The starting design is a 114-residue nanobody that sits along a helical stretch of the cell division protein ZapA from unclassified Candidatus Dependentiae. All structures and binding effects here are computed, not measured.

Target: MKQEVEHYSVTICGEVYSLISDEGSGTVGELASHVDSLMKQVSNRMKSPDQKKAAVMVALMLAREVRLLEKTVLQNYQKSEYLIDLIDREISAL

Starting design: QVQLVESGGGLVQAGGSLRLSCAASGSTSGIIMRGWYRQAPGKQRELVAAIMRLGYTDYADSVKGRFTLSRDNAKNTVYLQMNSLKPEDTAVYYCNVRSSGQYWGQGTQVTVSS

Computed backbone of the complex, before any changes:
């Protein structure tokens, strides 16, 4: 279950950000740590470090991950519908 | 709650085209999937086309190359452009969206005469 909406402060690449979430402090912390890690990985590969450019690249990387997950979710919807249809036919035959 | 209004169905001759529209209203910010299903008499309902929030799009094999799903996010509307229609495309077409729940339109009849 999600908790009430709360205010949190996180640190990413040495900068503090305030945000609101109903996911709880553990989840918010894990997400911030993941973004911080991606920012550092991207920045380390840059010829001239630029936090704004790094952040845009991280956002694009995450958007690409979501696109891959969208495919899986849609496939799961179709699998679930197929299975429900099979079960309904079997129950109706009883 | 999400409300769906479908339009654009009808009777058309084989080889013709139709464009279906589905406008969503209500609590639409949480929608992760919009699409179209169809059901012909005596057959199971099947997915025709779907688009996910970030644009992953898929089509049934039987309609690839002939049908195009598009959207207008400002109007909360998805469109199904159906070209090169065949009698086998005859069915009731249902708009479907998914969010925290699943919502369906009332259905619109598409009839393709040979």
């Amino acid at each position: 279950m999600k908790q009430e909406v709360e205010h949190y402060s996180v640190t990413i690449c040495g900068e503090v950000y305030s945000l609101i979430s109903d996911e709880g402090s553990g989840t918010v912390g894990e997400l911030a740590s993941h973004v911080d890690s991606l920012m550092k990985q991207v920045s380390n590969r840059m010829k001239s470090p630029d936090q704004k450019k790094a952040a845009v690249m991280v956002a694009l990387m995450l958007a690409r991950e979501v696109r891959l997950l969208e495919k899986t979710v849609l496939q799961n919807y179709q699998k679930s519908e197929y299975l429900i249809d099979l079960i309904d036919r079997e129950i109706s035959a009883l | 709650q999400v409300q769906l209004v479908e339009s654009g169905g009808g009777l058309v001759q084989a080889g013709g085209s139709l464009r279906l529209s589905c406008a969503a209203s209500g609590s639409t910010s949480g929608i992760i999937m919009r699409g179209w299903y169809r059901q012909a008499p005596g057959k199971q309902r099947e997915l025709v086309a779907a688009i996910m929030r970030l644009g992953y799009t898929d089509y049934a094999d039987s309609v690839k190359g002939r049908f195009t799903l598009s959207r207008d996010n400002a109007k909360n509307t998805v469109y199904l452009q159906m070209n090169s229609l065949k009698p086998e495309d005859t069915a009731v077409y249902y708009c479907n969206v998914r969010s925290s729940g699943q919502y369906w339109g009332q259905g619109t009849q598409v009839t393709v005469s040979s």

Numbering runs sequentially along each chain, not by an antibody scheme. The binder's CDR2 loop covers the target from A63 to L74, with backbone hydrogen bonds centred on E70. Binder M33, in CDR1, rests against target L74 and Y77, while R98, in CDR3, forms a salt bridge with target E81. The framework reaches target Q78, E81 and D85. Each design is compared with the working design, the best so far, which is initially this one.

## Design 1

By your best estimate, do the CDR2 swaps L54I and Y56K strengthen, weaken or preserve binding?

Result: They weaken it greatly, by this estimate. Binder L54 lies against target A63, V66 and E70, and Y56 against E70, K71 and L74. The variant has no reliable placement. Lysine may be repelled by target K71, but either swap could be responsible.

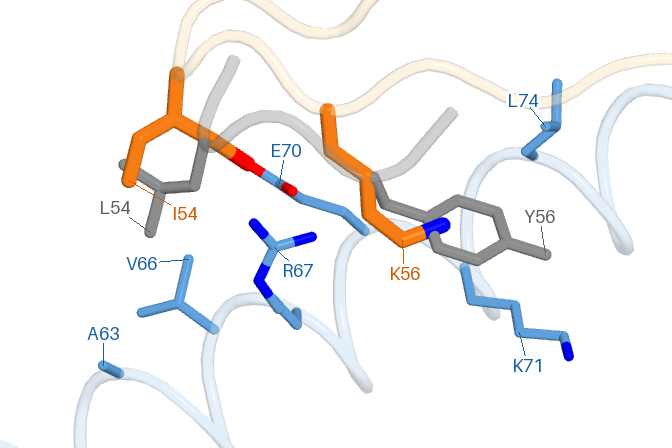
L54I and Y56K near target V66, E70 and K71, with old side chains gray, new ones orange and target residues blue. Only one of the repeated predictions is pictured each time, with dashes for its possible hydrogen bonds; only those that persist from model to model count as bonds in the text.

## Design 2

Does the variant with M33G and Y56G gain or lose predicted affinity?

Result: It loses a great deal. Both original side chains touch target L74, and the variant finds no convincing fit. Glycine has no side chain, so the pair probably leaves this hydrophobic patch uncovered.

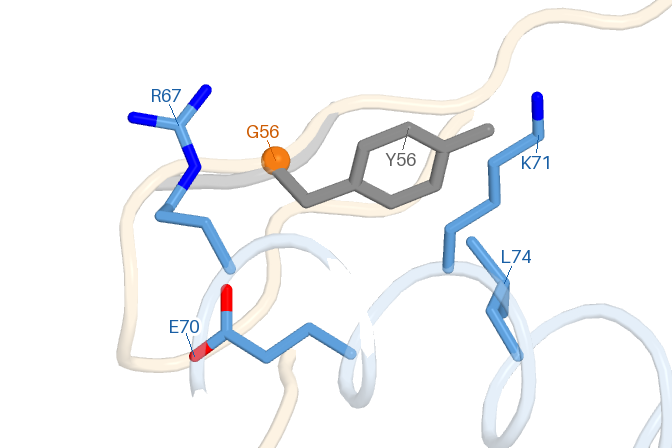
Y56G, overlaid on the earlier pose, near target E70, K71 and L74.

## Design 3

With I32V in CDR1, would the modelled complex be more or less stable?

Result: About equally stable. Isoleucine and valine both only graze target Y77, so one carbon fewer seems to matter little. The working design keeps I32.

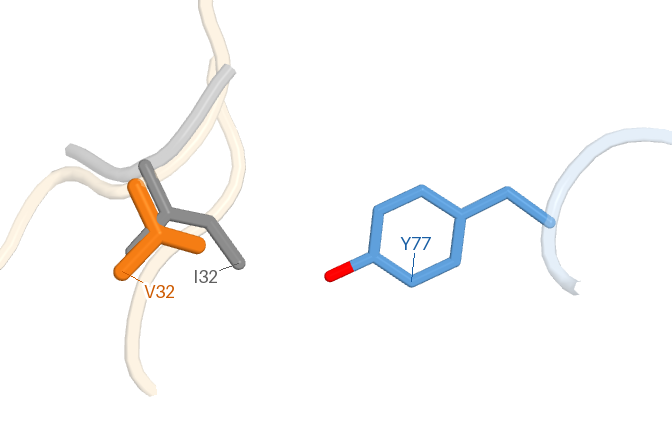
I32V beside target Y77.

## Design 4

What is your estimate of binding with R98H and Q102H in CDR3?

Result: Much weaker, by this estimate. Binder R98 leans on target Y77 and pairs with E81, which Q102 only brushes. No dependable complex emerges. Histidine, shorter than arginine and mostly uncharged, probably cannot keep the salt bridge, though the swaps are not tested separately.

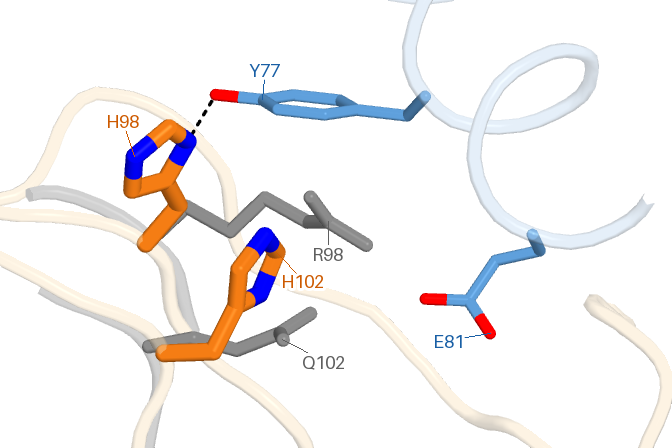
R98H and Q102H near target Y77 and E81.

## Design 5

Do M52D and R53V in CDR2 raise or lower predicted affinity?

Result: They lower it sharply. Binder M52 contacts target E70 and V73, and the backbone of R53 hydrogen-bonds to E70. The variant's position is uncertain. Aspartate may be repelled by that glutamate, while branched valine could also distort the loop.

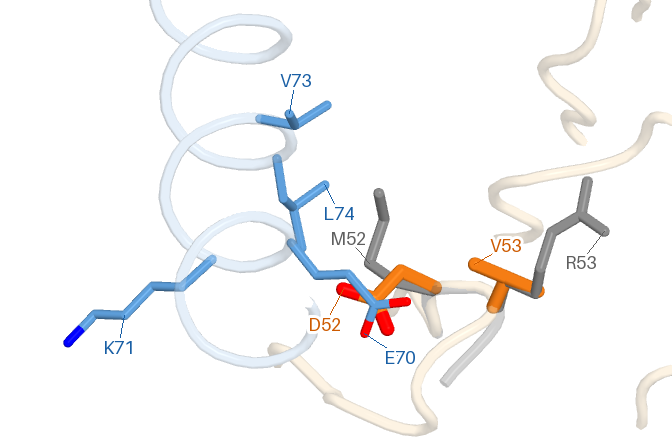
M52D and R53V, overlaid on the earlier pose, near target E70 and V73.

## Design 6

If M33V alone went into the binder, would the modelled complex be more or less stable?

Result: Far less stable, with no trustworthy arrangement. Methionine spans target L74 and Y77. Valine is also hydrophobic but short and branched, which suggests that reach and shape matter here.

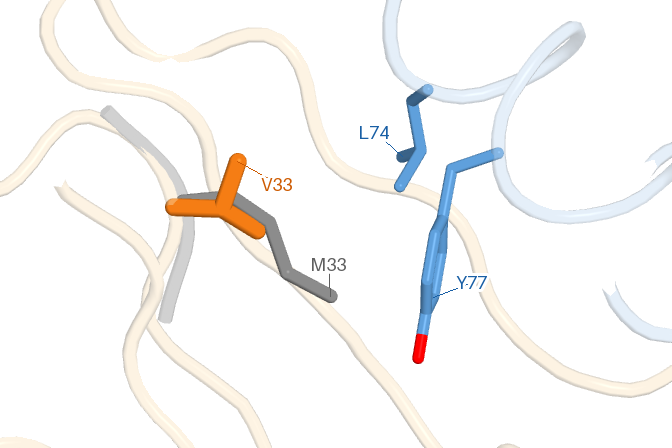
M33V near target L74 and Y77.

## Design 7

Would you estimate that R53Y and R98P strengthen, weaken or preserve binding?

Result: They weaken it severely, by this estimate, and the binder has no settled position. Proline cannot reproduce the salt bridge from R98 to target E81 and may bend CDR3. Tyrosine might separately disturb the CDR2 backbone at target E70.

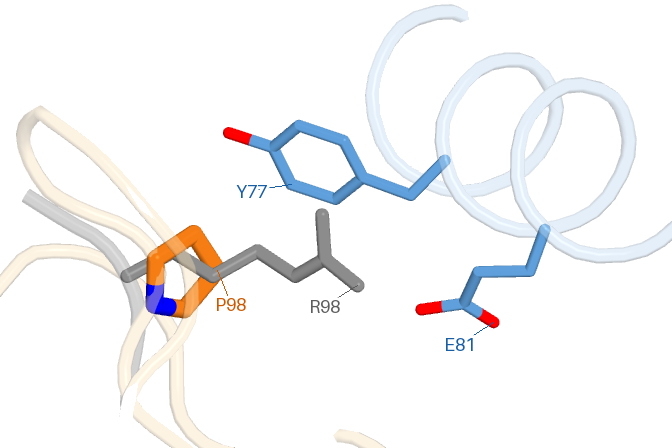
R98P, overlaid on the earlier pose, near target Y77 and E81.

## Design 8

Does the G55Y variant, altered in CDR2, gain or lose predicted affinity?

Result: Neither; it is about unchanged. Glycine hardly meets the target, whereas tyrosine lies against A63, V66 and R67 and makes a backbone hydrogen bond to E70. However, binder R53 and L54 each lose a backbone hydrogen bond, perhaps cancelling the gain. The working design keeps G55.

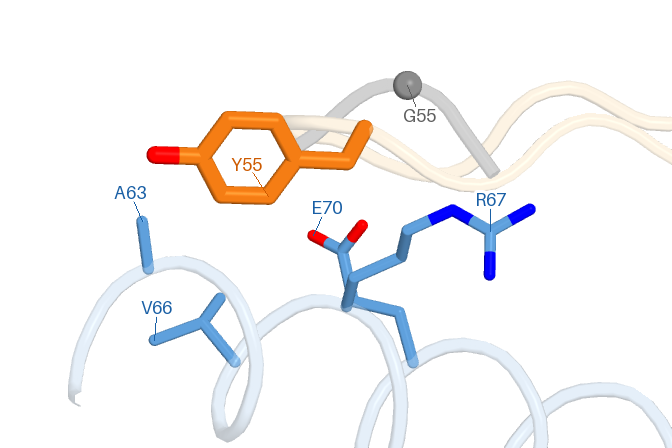
G55Y near target A63, V66, R67 and E70.

## Design 9

How would R53N and D58S in CDR2 affect the modelled complex's stability?

Result: It is less stable, with no reliable placement. Binder R53 holds target E70 through its backbone, and D58 only skims target L74 and Q78. These contacts do not explain the loss.

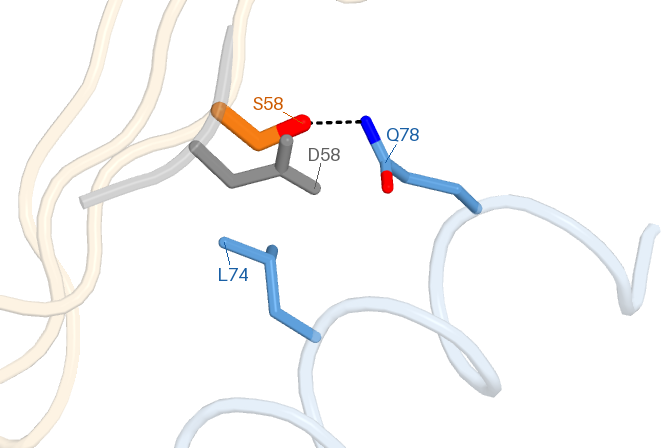
D58S near target L74 and Q78.

## Design 10

What do you estimate M33W and Y56H do to binding?

Result: They weaken it greatly, by this estimate, leaving no convincing fit. Tryptophan may crowd the space methionine fills against target L74 and Y77, while histidine offers target K71 and L74 a smaller, more polar ring than tyrosine. Either could be the cause.

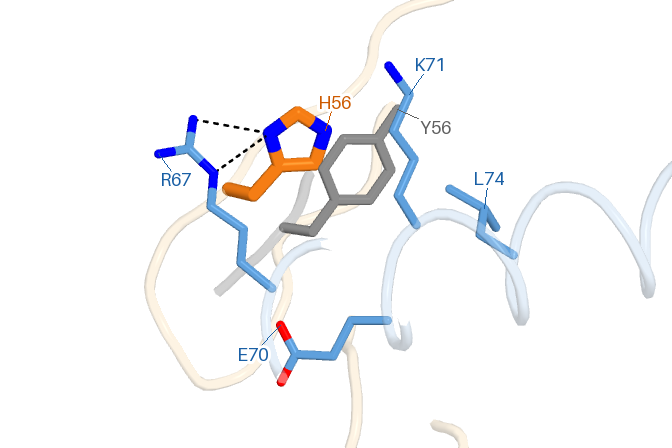
Y56H near target E70, K71 and L74.

## Design 11

Is affinity predicted to rise or fall with M33Y and Y56D?

Result: It falls steeply, and no dependable complex forms. A rigid ring replaces flexible methionine at target L74 and Y77, and an acid replaces tyrosine beside target E70. Poor fit and charge repulsion are both plausible.

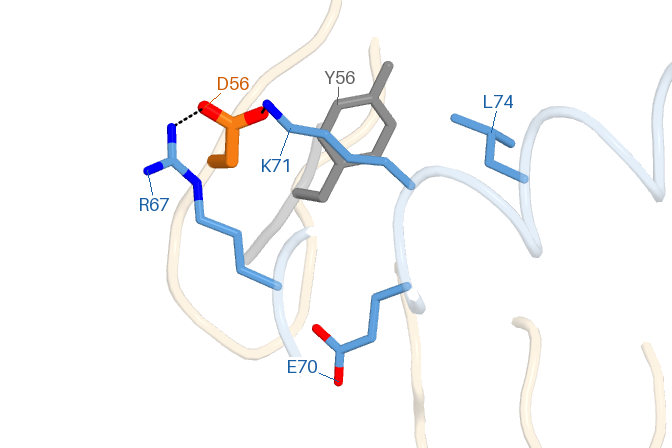
Y56D near target E70, K71 and L74.

## Design 12

If Q102R went into CDR3, would the modelled complex be more or less stable?

Result: More stable. Glutamine only brushes target E81, but arginine forms a salt bridge with it and rests against target I84. Its charge and length probably explain the gain. Binder Q44 adds contact with target Y82 and R98 a hydrogen bond to target S80, while Y37 and L54 each lose a hydrogen bond. Q102R joins the working design.

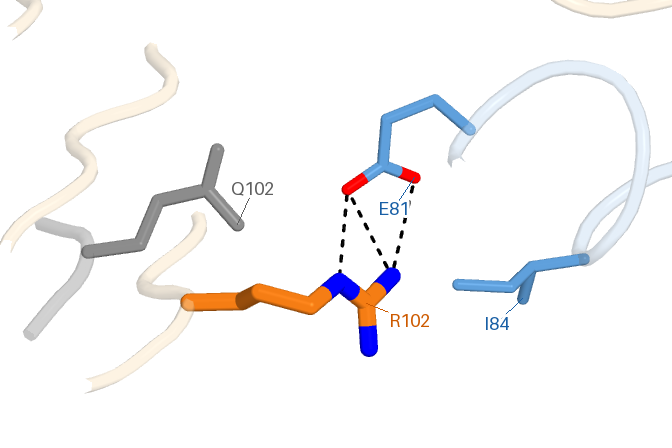
Q102R near target E81 and I84.

## Design 13

By your estimate, do R53K and L54W strengthen, weaken or preserve binding?

Result: They strengthen it, by this estimate. Tryptophan keeps leucine's contacts with target V66 and E70, while position 53 loses its backbone hydrogen bond to E70. The broad ring may cover the helix better, but the contacts show no clear cause and neither swap is isolated. Both enter the working design.

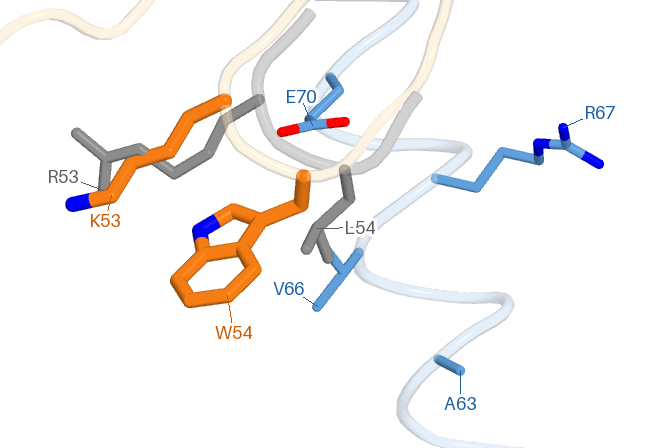
L54W and R53K near target V66 and E70.

## Design 14

Does the variant with Y56L and the CDR3 swap N96A gain or lose predicted affinity?

Result: It loses affinity. Leucine keeps tyrosine's contacts with target E70 and K71 but trades L74 for R67. Position 96 has no lasting target contact either way, and binder G55 and R98 lose hydrogen bonds. The missing ring may matter, though N96A could contribute indirectly.

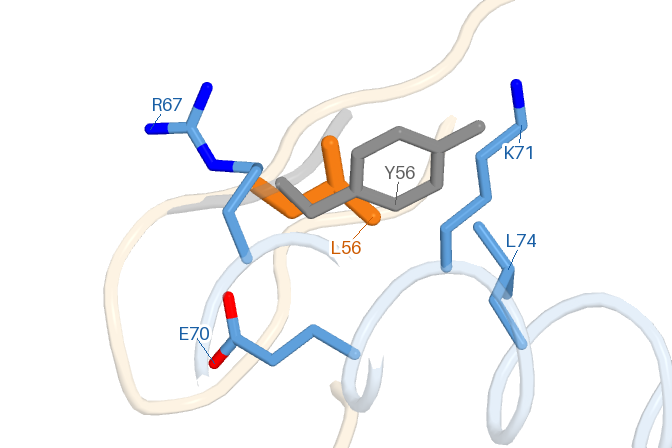
Y56L near target R67, E70, K71 and L74.

## Design 15

With N96P alone, would the modelled complex be more or less stable?

Result: Less stable. Neither residue steadily touches the target, yet binder M33 loses target L74, Y37 loses target E81, and R98 loses its hydrogen bond to target S80. Asparagine may help position these neighbours.

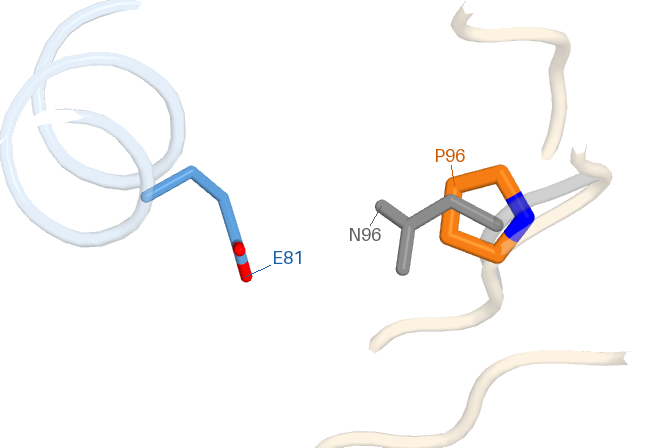
N96P with target E81.

## Design 16

What is your estimate of binding with M52F?

Result: Weaker, by this estimate. Phenylalanine keeps methionine's contacts with target E70, V73 and L74 and adds Y77. However, binder M33 loses target L74 and R98 loses its bond to target S80. The rigid ring may gain contact at its neighbours' expense.

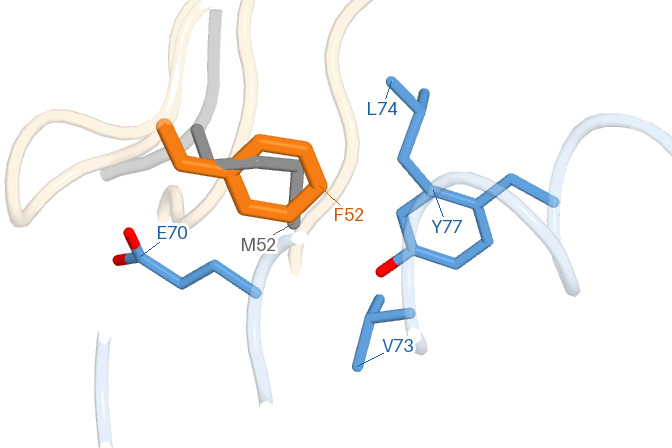
M52F near target E70, V73, L74 and Y77.

## Design 17

Do M52R and R98F raise or lower predicted affinity?

Result: They lower it sharply, leaving the placement uncertain. Arginine brings charge to hydrophobic target V73 and L74, while phenylalanine cannot make R98's polar bonds to target S80 and E81. Both probably hurt, but their shares are unknown.

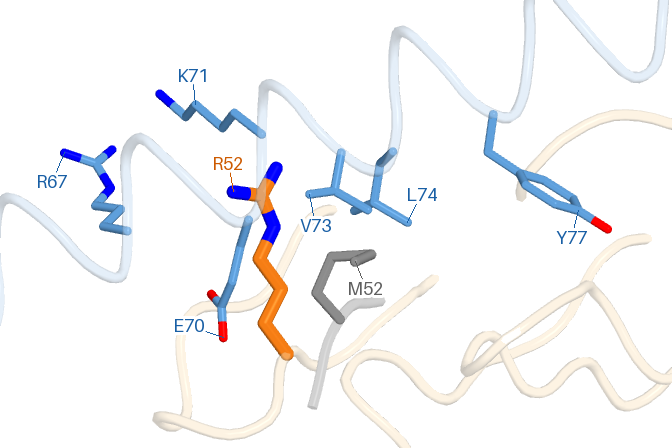
M52R near target E70, V73 and L74.

## Design 18

If R34M went into CDR1 and G55I into CDR2, would the modelled complex be more or less stable?

Result: More stable. Isoleucine keeps glycine's backbone hydrogen bond to target E70 and adds contact with A63, V66 and R67, which binder Y56 now touches too. Position 34 has no lasting target contact before or after. The added packing may help, but G55Y reaches the same residues without a gain, so neither swap can take sole credit. Both enter the working design.

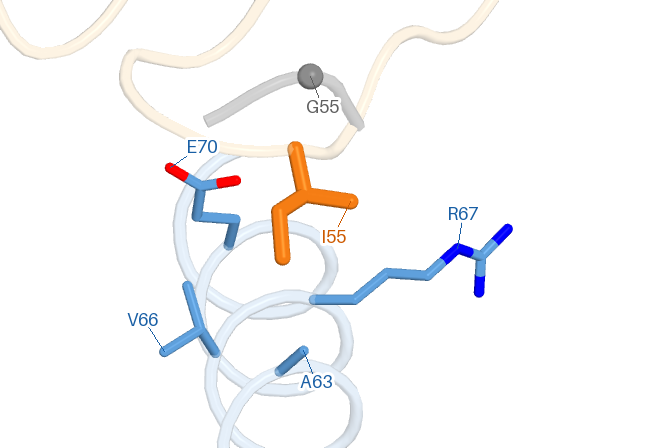
G55I near target A63, V66, R67 and E70.

## Design 19

Would you estimate that A50K in CDR2 strengthens, weakens or preserves binding?

Result: It weakens it greatly, by this estimate, and no credible fit remains. Alanine sits against target L74, where a long, charged lysine probably finds neither room nor a partner.

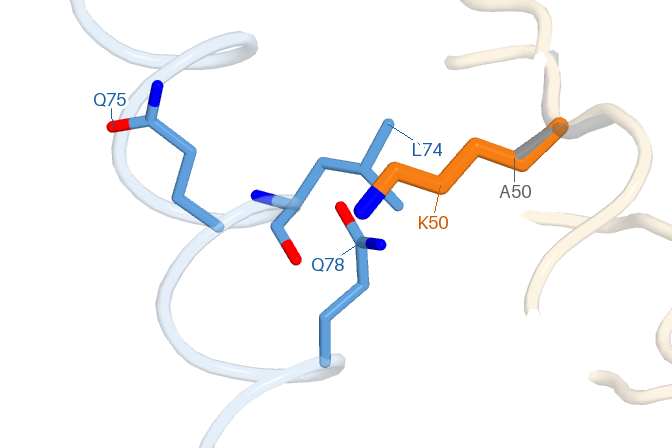
A50K, overlaid on the earlier pose, near target L74, Q75 and Q78.

## What the target wants

The best overall is design 18, carrying R34M, R53K, L54W, G55I and Q102R. It has a confidently modelled interface and is predicted to bind far better than the start.

Final design: QVQLVESGGGLVQAGGSLRLSCAASGSTSGIIMMGWYRQAPGKQRELVAAIMKWIYTDYADSVKGRFTLSRDNAKNTVYLQMNSLKPEDTAVYYCNVRSSGRYWGQGTQVTVSS

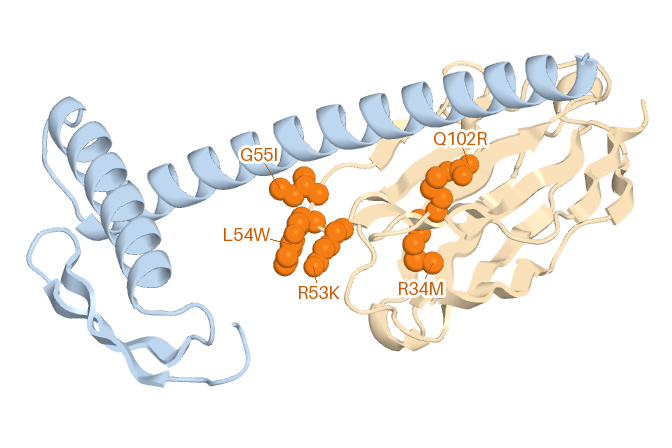
The final complex, with the target pale blue, the binder pale orange and side chains that differ from the start as orange spheres.

The predictions favor a close hydrophobic fit around target V73, L74 and Y77, with small A50 and flexible M33 and M52 on the binder. They also favor a CDR2 backbone that hydrogen-bonds to target E70, with Y56 alongside. Hydrophobic W54 and I55 cover the area around target V66, although their gains come paired with K53 and M34 respectively. Farther along, target E81 suits long, positive side chains at binder positions 98 and 102.

The predictions argue against shortening M33, putting lysine at 50, phenylalanine at 52 or proline at 96. Every design replacing Y56 or R98, or putting a charge at 52, also fares worse, though always alongside another swap. Extra contacts appear to help only when the neighbouring fit survives.